The binder covers a mostly helical face of a putative pterin-4-alpha-carbinolamine dehydratase from Cyanophyceae, along with some neighbouring loops. This surface mixes small nonpolar side chains with charged and amide groups. The binder is a nanobody (VHH) of 122 residues, which meets it with all three CDR loops and parts of the framework.

Target sequence: MPLIIAANLGLLPASATANDIPLTQTEIDQKIQTIPQWQQSKQTITRTFEFKNFVEAIAFVDQLVEPAEAAQHHPDLTISYNKVTVSLSSHDAGGLTDQDFALAKTISNIAK

Starting nanobody: EVQLVESGGGLVQPGGSLRLSCAASGFIDKYDIMSWVRQAPGKGLEWVADIFVGNDNTYYVDSVKGRFTISRDNAKKSLYLQMNSLRAEDTAVYYCAREGYDDSEGGYVYHRGQGTLVTVSS

Predicted complex (target, then binder):
């Protein structure tokens, strides 16, 4: 995968971005608006989803498998009966990345 | 190779409307998220709106809710932003963006076009 170098102007098309570039706090503050029910703690974003029952909670978890595998990035999950707590972070990057927010958006959309 | 080309920007008076278009090439997957982002003069990038390719669910930054509508046409591989009730603070370069995953790219991928300028001025 080629190294992505930021263009000096916004006129050049961006190619694929590297997953190992951590976001600044200003960028995190802006991106959290795309996922309003998620909360940041240090370099982790977390949301708890509540379902009708255990069956629906497990069905939700099953739906996370494909996008997490495609991203090669996996959330931490805690299942407590009808509640699923999802946490995302990028340990290798040293902070939250675009990948964390993209996956959080996808997970939120699955639950909707 | 994915390419994103924006069009439809221009000069418009406050209260006016514009419709931005983005032509996408390449394969579009049901897990892709397509977005509009903007950069006002001297400021950083600001997320404006998302649309999910798989189910067309839409999400907006609060400052544009009720005024802007993101949409897409799958057959034309096109993304749109209908902007109504424009304000001076909407002046920015608007970029079309696509996020997704590609095993050959190491997972997460992000593409952004070159942008189209929208100027809202009396």
């Amino acid at each position: 995968m080629p190294l992505i170098i930021a263009a000096n102007l916004g006129l050049l098309p961006a190619s694929a971005t590297a997953n190992d570039i951590p976001l600044t706090q200003t960028e995190i503050d802006q991106k959290i608006q795309t996922i309003p029910q998620w909360q940041q703690s240090k370099q982790t974003i977390t949301r708890t989803f509540e379902f009708k029952n255990f069956v629906e909670a497990i069905a939700f978890v099953d739906q996370l498998v494909e996008p997490a595998e495609a991203a090669q990035h996996h959330p931490d999950l805690t299942i407590s009966y009808n509640k699923v707590t999802v946490s995302l972070s990028s340990h290798d990057a040293g902070g939250l990345t675009d990948q964390d927010f993209a996956l959080a958006k996808t997970i939120s959309n699955i639950a909707k | 190779e994915v390419q994103l080309v924006e069009s439809g920007g221009g000069l418009v008076q406050p209260g006016g409307s514009l419709r931005l278009s983005c032509a996408a090439s390449g394969f579009i997957d049901k897990y892709d998220i397509m977005s509009w982002v903007r950069q006002a003069p001297g400021k950083g990038l600001e997320w404006v709106a998302d649309i999910f390719v798989g189910n067309d669910n839409t999400y907006y930054v609060d400052s544009v809710k009720g005024r802007f509508t993101i949409s897409r046409d799958n057959a034309k591989k096109s993304l749109y932003l209908q902007m109504n009730s424009l304000r001076a603070e909407d002046t920015a370069v608007y970029y079309c963006a696509r996020e997704g995953y590609d095993d050959s790219e190491g997972g997460y991928v992000y593409h952004r076009g070159q942008g189209t300028l929208v100027t809202v001025s009396s």

Numbering runs sequentially along each chain and follows no antibody scheme. All structures and binding effects described here are computed predictions, not measurements. Each trial edits the current lead, the best design so far, and is compared with it.

Q: In CDR3 of the starting nanobody, Y101 rests against target A70 and A71. What does Y101->F do?

A: It is predicted to strengthen binding greatly, and the variant becomes the current lead. The pose shifts, and F101 reaches target A102 and L103 while keeping both earlier partners. Binder D103 gains a backbone hydrogen bond to target A70, although a few contacts elsewhere disappear. Without its hydroxyl, the ring probably settles more easily into this nonpolar patch.

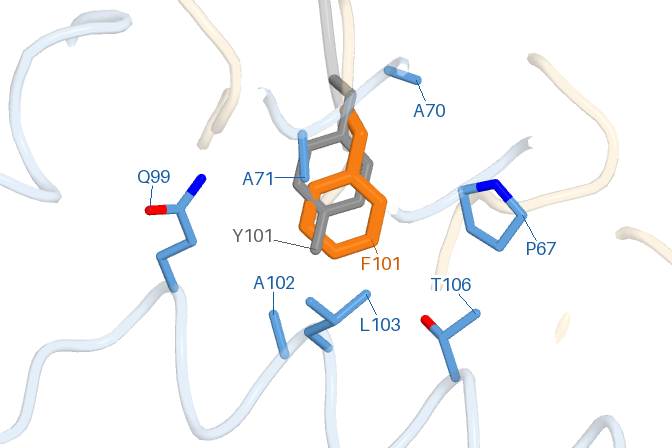
Y101->F beside target A70, A71, A102 and L103, with the old side chain gray, the new one orange and target residues blue. Only one of the repeated predictions is pictured each time, with dashes for its possible hydrogen bonds; the text follows the consensus of the predictions, so the two can differ.

Q: Also in CDR3, E99 forms a salt bridge with target K105, while Y110 only grazes target A14 and S15. How does E99->K/Y110->F fare?

A: Computed binding goes down sharply, and the nanobody can no longer be placed reliably. The likely cause is the charge reversal, which turns attraction to target K105 into repulsion, though this trial does not separate the two edits.

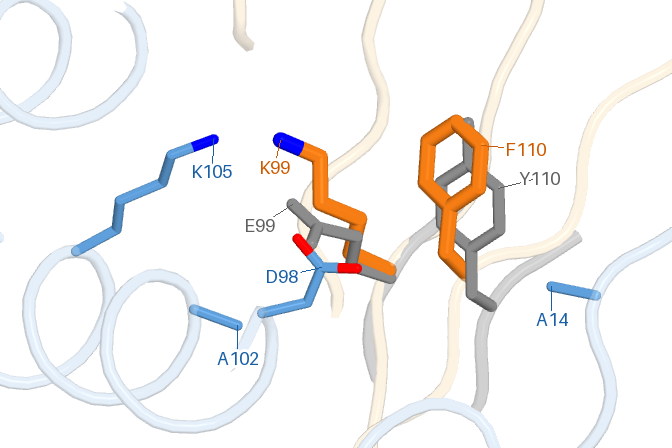
E99->K/Y110->F overlaid on the current lead's pose, with target A14, D98, A102 and K105.

Q: Y31 in CDR1 hydrogen-bonds to target E66 and lies against it and P67. F52 in CDR2 contacts target K105 and N109. What follows from Y31->W/F52->W?

A: The variant is predicted to bind far worse. W31 keeps the old contacts and adds target T106 and I110, but W52 loses target K105, and binder N55 loses its hydrogen bond to target N109. The larger rings may disturb the polar contacts on this helix, although neither edit can be blamed alone.

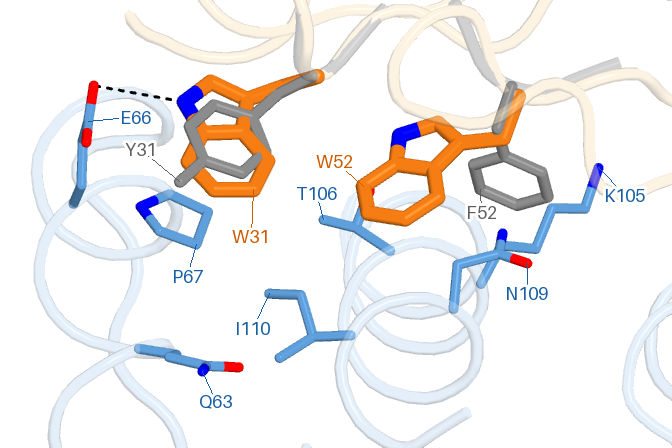
Y31->W/F52->W with target E66, P67, K105, T106, N109 and I110.

Q: In CDR3, D102 shares a backbone hydrogen bond with target A70, and Y110 sits at the edge of target A14 and S15. What is the effect of D102->S/Y110->D?

A: The pair is expected to reduce affinity. S102 hardly meets target A70, binder D103 loses its hydrogen bonds to target A70 and Q72, and D110 lies close to target D98. Both a loosened loop and repulsion between the aspartates could contribute.

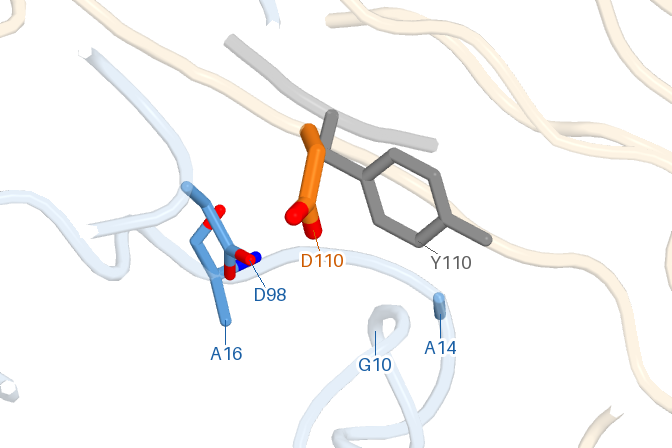
Y110->D with target G10, A14, A16 and D98.

Q: I33 in CDR1 leans on target K105, and D102 in CDR3 has its backbone bond to target A70. What happens with I33->W/D102->M?

A: This is predicted to be strongly deleterious. No dependable pose emerges, so contacts cannot explain the result. Tryptophan may be too bulky beside target K105, but the methionine could also matter.

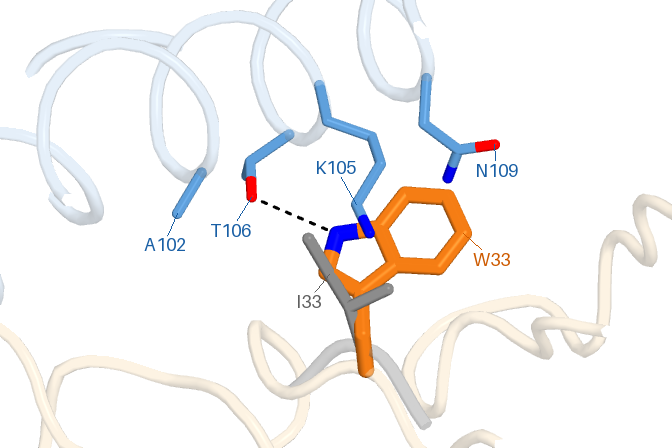
I33->W with target A102, K105, T106 and N109.

Q: The ring of F52 in CDR2 lies against target K105 and N109. How does F52->H compare?

A: It is expected to enhance affinity, and H52 joins F101 in the current lead. Histidine keeps both contacts and adds a hydrogen bond to target N109. A compact ring with polar nitrogens seems to suit this spot, since it can pack while also pairing with an amide.

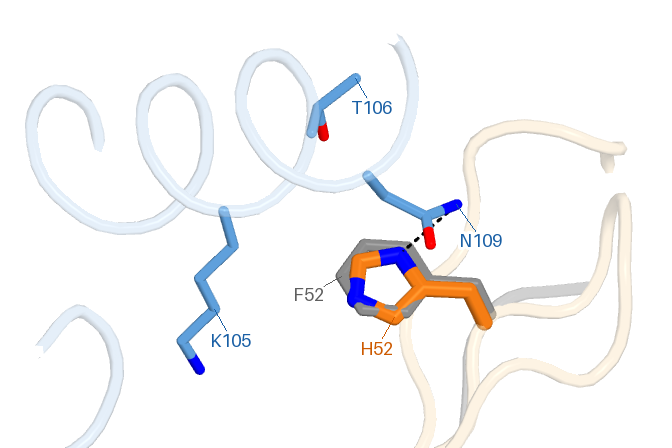
F52->H with target K105, T106 and N109.

Q: In CDR3, D103 touches target A70 and Q72 and hydrogen-bonds to both through its backbone, while V109 has no consistent partner. What does D103->P/V109->T bring?

A: Computed binding goes up, and both edits enter the current lead. P103 still touches target A70 and Q72, without the hydrogen bonds, and T109 just brushes target T17. These contacts do not account for the gain. Removing a negative charge near target E69 might help, but neither edit is tested alone.

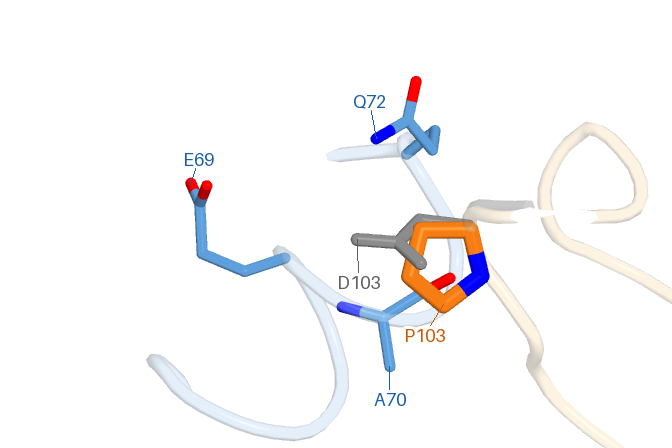
D103->P with target E69, A70 and Q72.

Q: G107 in CDR3 makes only glancing contact with target A70, A71 and Q72. What comes of G107->D?

A: The edit is predicted to weaken binding severely, leaving the arrangement of the complex uncertain. Glycine has no side chain and allows unusual backbone angles, so the loop may depend on its small size or its flexibility.

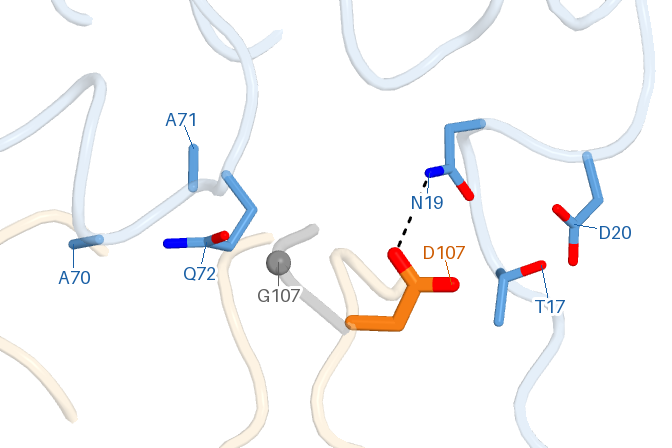
G107->D with target T17, N19, D20, A70, A71 and Q72.

Q: Y108 in CDR3 lies across target D98, Q99 and A102. What is the result of Y108->R?

A: A large loss of affinity is expected, and the modelling yields no trustworthy pose. Arginine could in principle pair with target D98, but its flexible chain probably cannot replace the broad, flat surface that tyrosine lays on the helix.

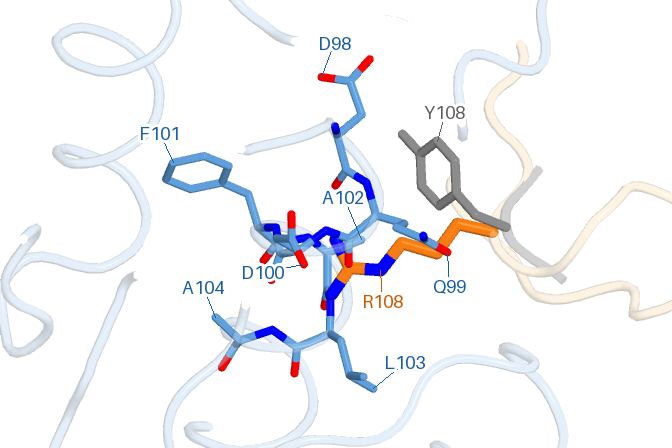
Y108->R overlaid on the current lead's pose, with target D98, Q99, A102 and their neighbours.

Q: N55 in CDR2 hydrogen-bonds to target N109. What does N55->D do?

A: It is predicted to be neutral, so the current lead keeps N55. D55 makes a hydrogen bond to the same residue, and binder Y59 gains contact with it too. Asparagine and aspartate have similar shapes and both accept hydrogen bonds, which probably lets either serve.

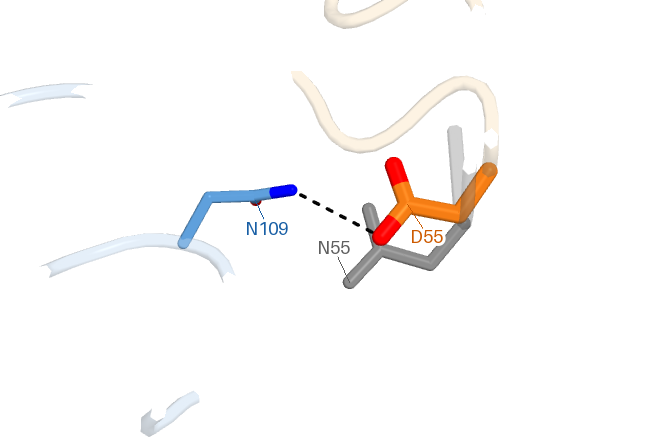
N55->D beside target N109.

Q: P103 in CDR3 rests on target A70 and Q72. How does P103->S fare?

A: Computed binding stays about level, and P103 remains. Serine keeps both contacts and restores the backbone hydrogen bond to target A70, while binder D50 gains packing against target K105. Proline's rigidity therefore seems dispensable, or the recovered bond may make up for it.

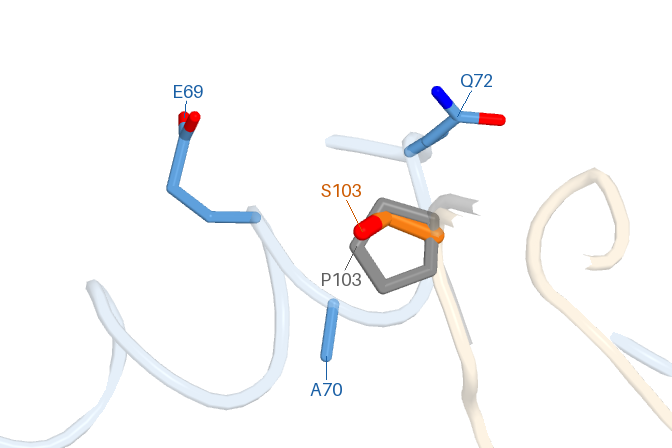
P103->S with target E69, A70 and Q72.

Q: In CDR2, H52 contacts target K105 and hydrogen-bonds to N109, while T58 scarcely reaches target K112. What follows from H52->F/T58->K?

A: The variant is predicted to bind worse. F52 packs against target K105 and N109 but cannot form the hydrogen bond, and K58 stays on the fringe. Since the earlier single edit favored histidine over phenylalanine, the reversal is the likely cause, though K58 may contribute.

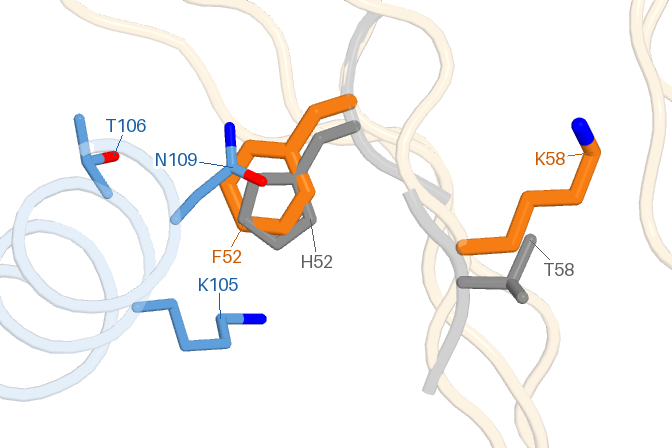
H52->F/T58->K with target K105, T106 and N109.

Q: G107 in CDR3 skims target A70, A71 and Q72. What happens with G107->R?

A: Computed binding falls steeply. The pose shifts, and R107 makes only faint contact with target N19. Despite some new contacts elsewhere, binder F101 loses target A102 and L103, and binder P103 loses target A70. With both charges disfavored at position 107, limited room or backbone shape is a likelier explanation than the sign of the charge.

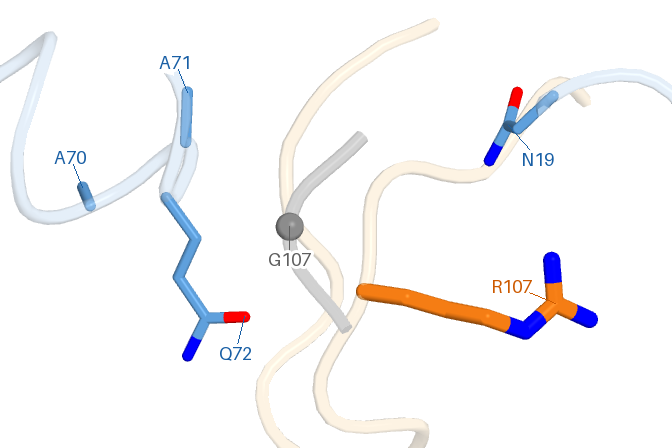
G107->R with target N19, A70, A71 and Q72.

Q: E99 in CDR3 pairs with target K105 in a salt bridge. What is the effect of E99->N?

A: It is predicted to be highly deleterious, and no pose can be assigned with confidence. Asparagine is shorter and uncharged, so it cannot make the salt bridge. This suggests that losing the attraction is costly even without the repulsion a lysine would add.

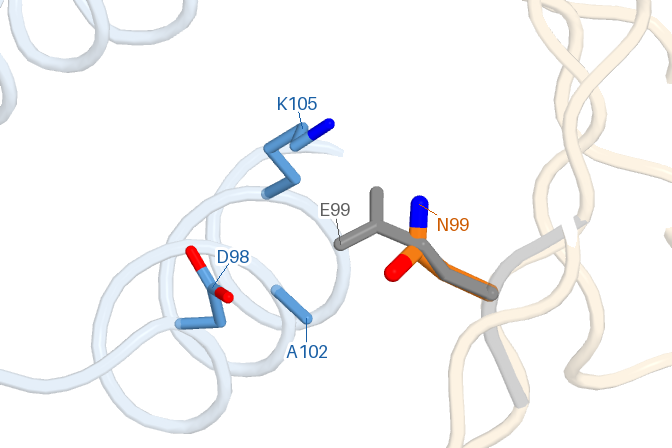
E99->N overlaid on the current lead's pose, with target D98, A102 and K105.

Q: I33 in CDR1 sits against target K105. How does I33->T compare?

A: Expected affinity is essentially unchanged, and the current lead retains I33. T33 still touches target K105. Elsewhere, gains such as a backbone hydrogen bond from binder Y31 to target T106 come with losses such as the salt bridge from binder K30 to target E66. Threonine is branched like isoleucine and probably fills the space adequately.

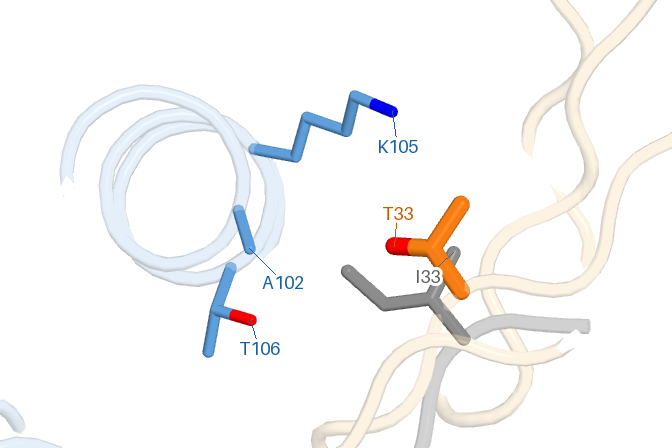
I33->T with target A102, K105 and T106.

Q: F101 in CDR3 nestles among target A70, A71, A102 and L103. What does F101->W do?

A: It is predicted to weaken binding, so F101 stays. W101 keeps those partners and adds target Q99, but binder P103 loses target Q72. The patch seems to favor a plain phenyl ring over tyrosine or tryptophan, both of which are larger and carry a polar group.

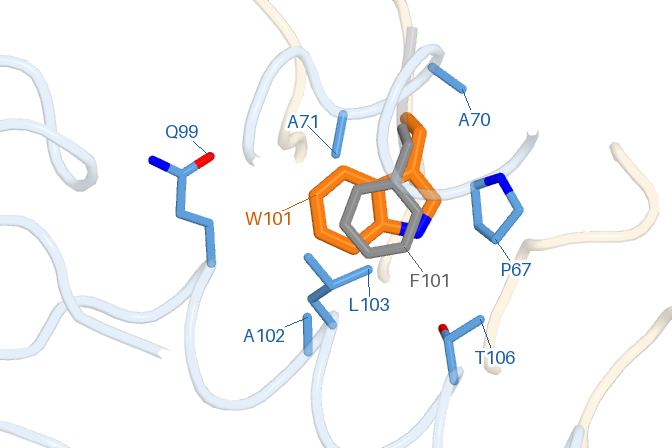
F101->W with target A70, A71, Q99, A102 and L103.

The best design overall carries F52->H/Y101->F/D103->P/V109->T. It is predicted to bind far better than the starting nanobody, and its interface is modelled with confidence.

Final sequence: EVQLVESGGGLVQPGGSLRLSCAASGFIDKYDIMSWVRQAPGKGLEWVADIHVGNDNTYYVDSVKGRFTISRDNAKKSLYLQMNSLRAEDTAVYYCAREGFDPSEGGYTYHRGQGTLVTVSS

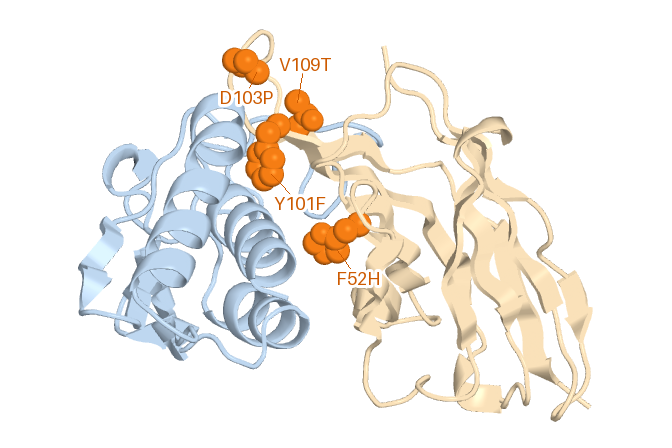
The whole final complex, with the target pale blue, the binder pale orange and side chains that differ from the start as orange spheres.

The predictions favor a binder that covers the nonpolar patch of target A70, A71, A102 and L103 with phenylalanine at position 101, and lays Y108 over target D98, Q99 and A102. They also favor an acidic side chain at binder position 99, where glutamate joins binder D50 in pairing with target K105. Target N109 is best served by hydrogen-bonding partners, here binder H52, N55, N57 and Y59. Glycine is preferred at binder position 107 despite its minimal contact.

There is predicted latitude in the binder for isoleucine or threonine at 33, asparagine or aspartate at 55, and proline or serine at 103. The changes to avoid are removing the acid at 99, using a larger or more polar ring at 101, adding a charged side chain at 107 and placing arginine at 108. On the weaker evidence of paired edits, the predictions also discourage tryptophans around target K105 and an acidic residue beside target D98.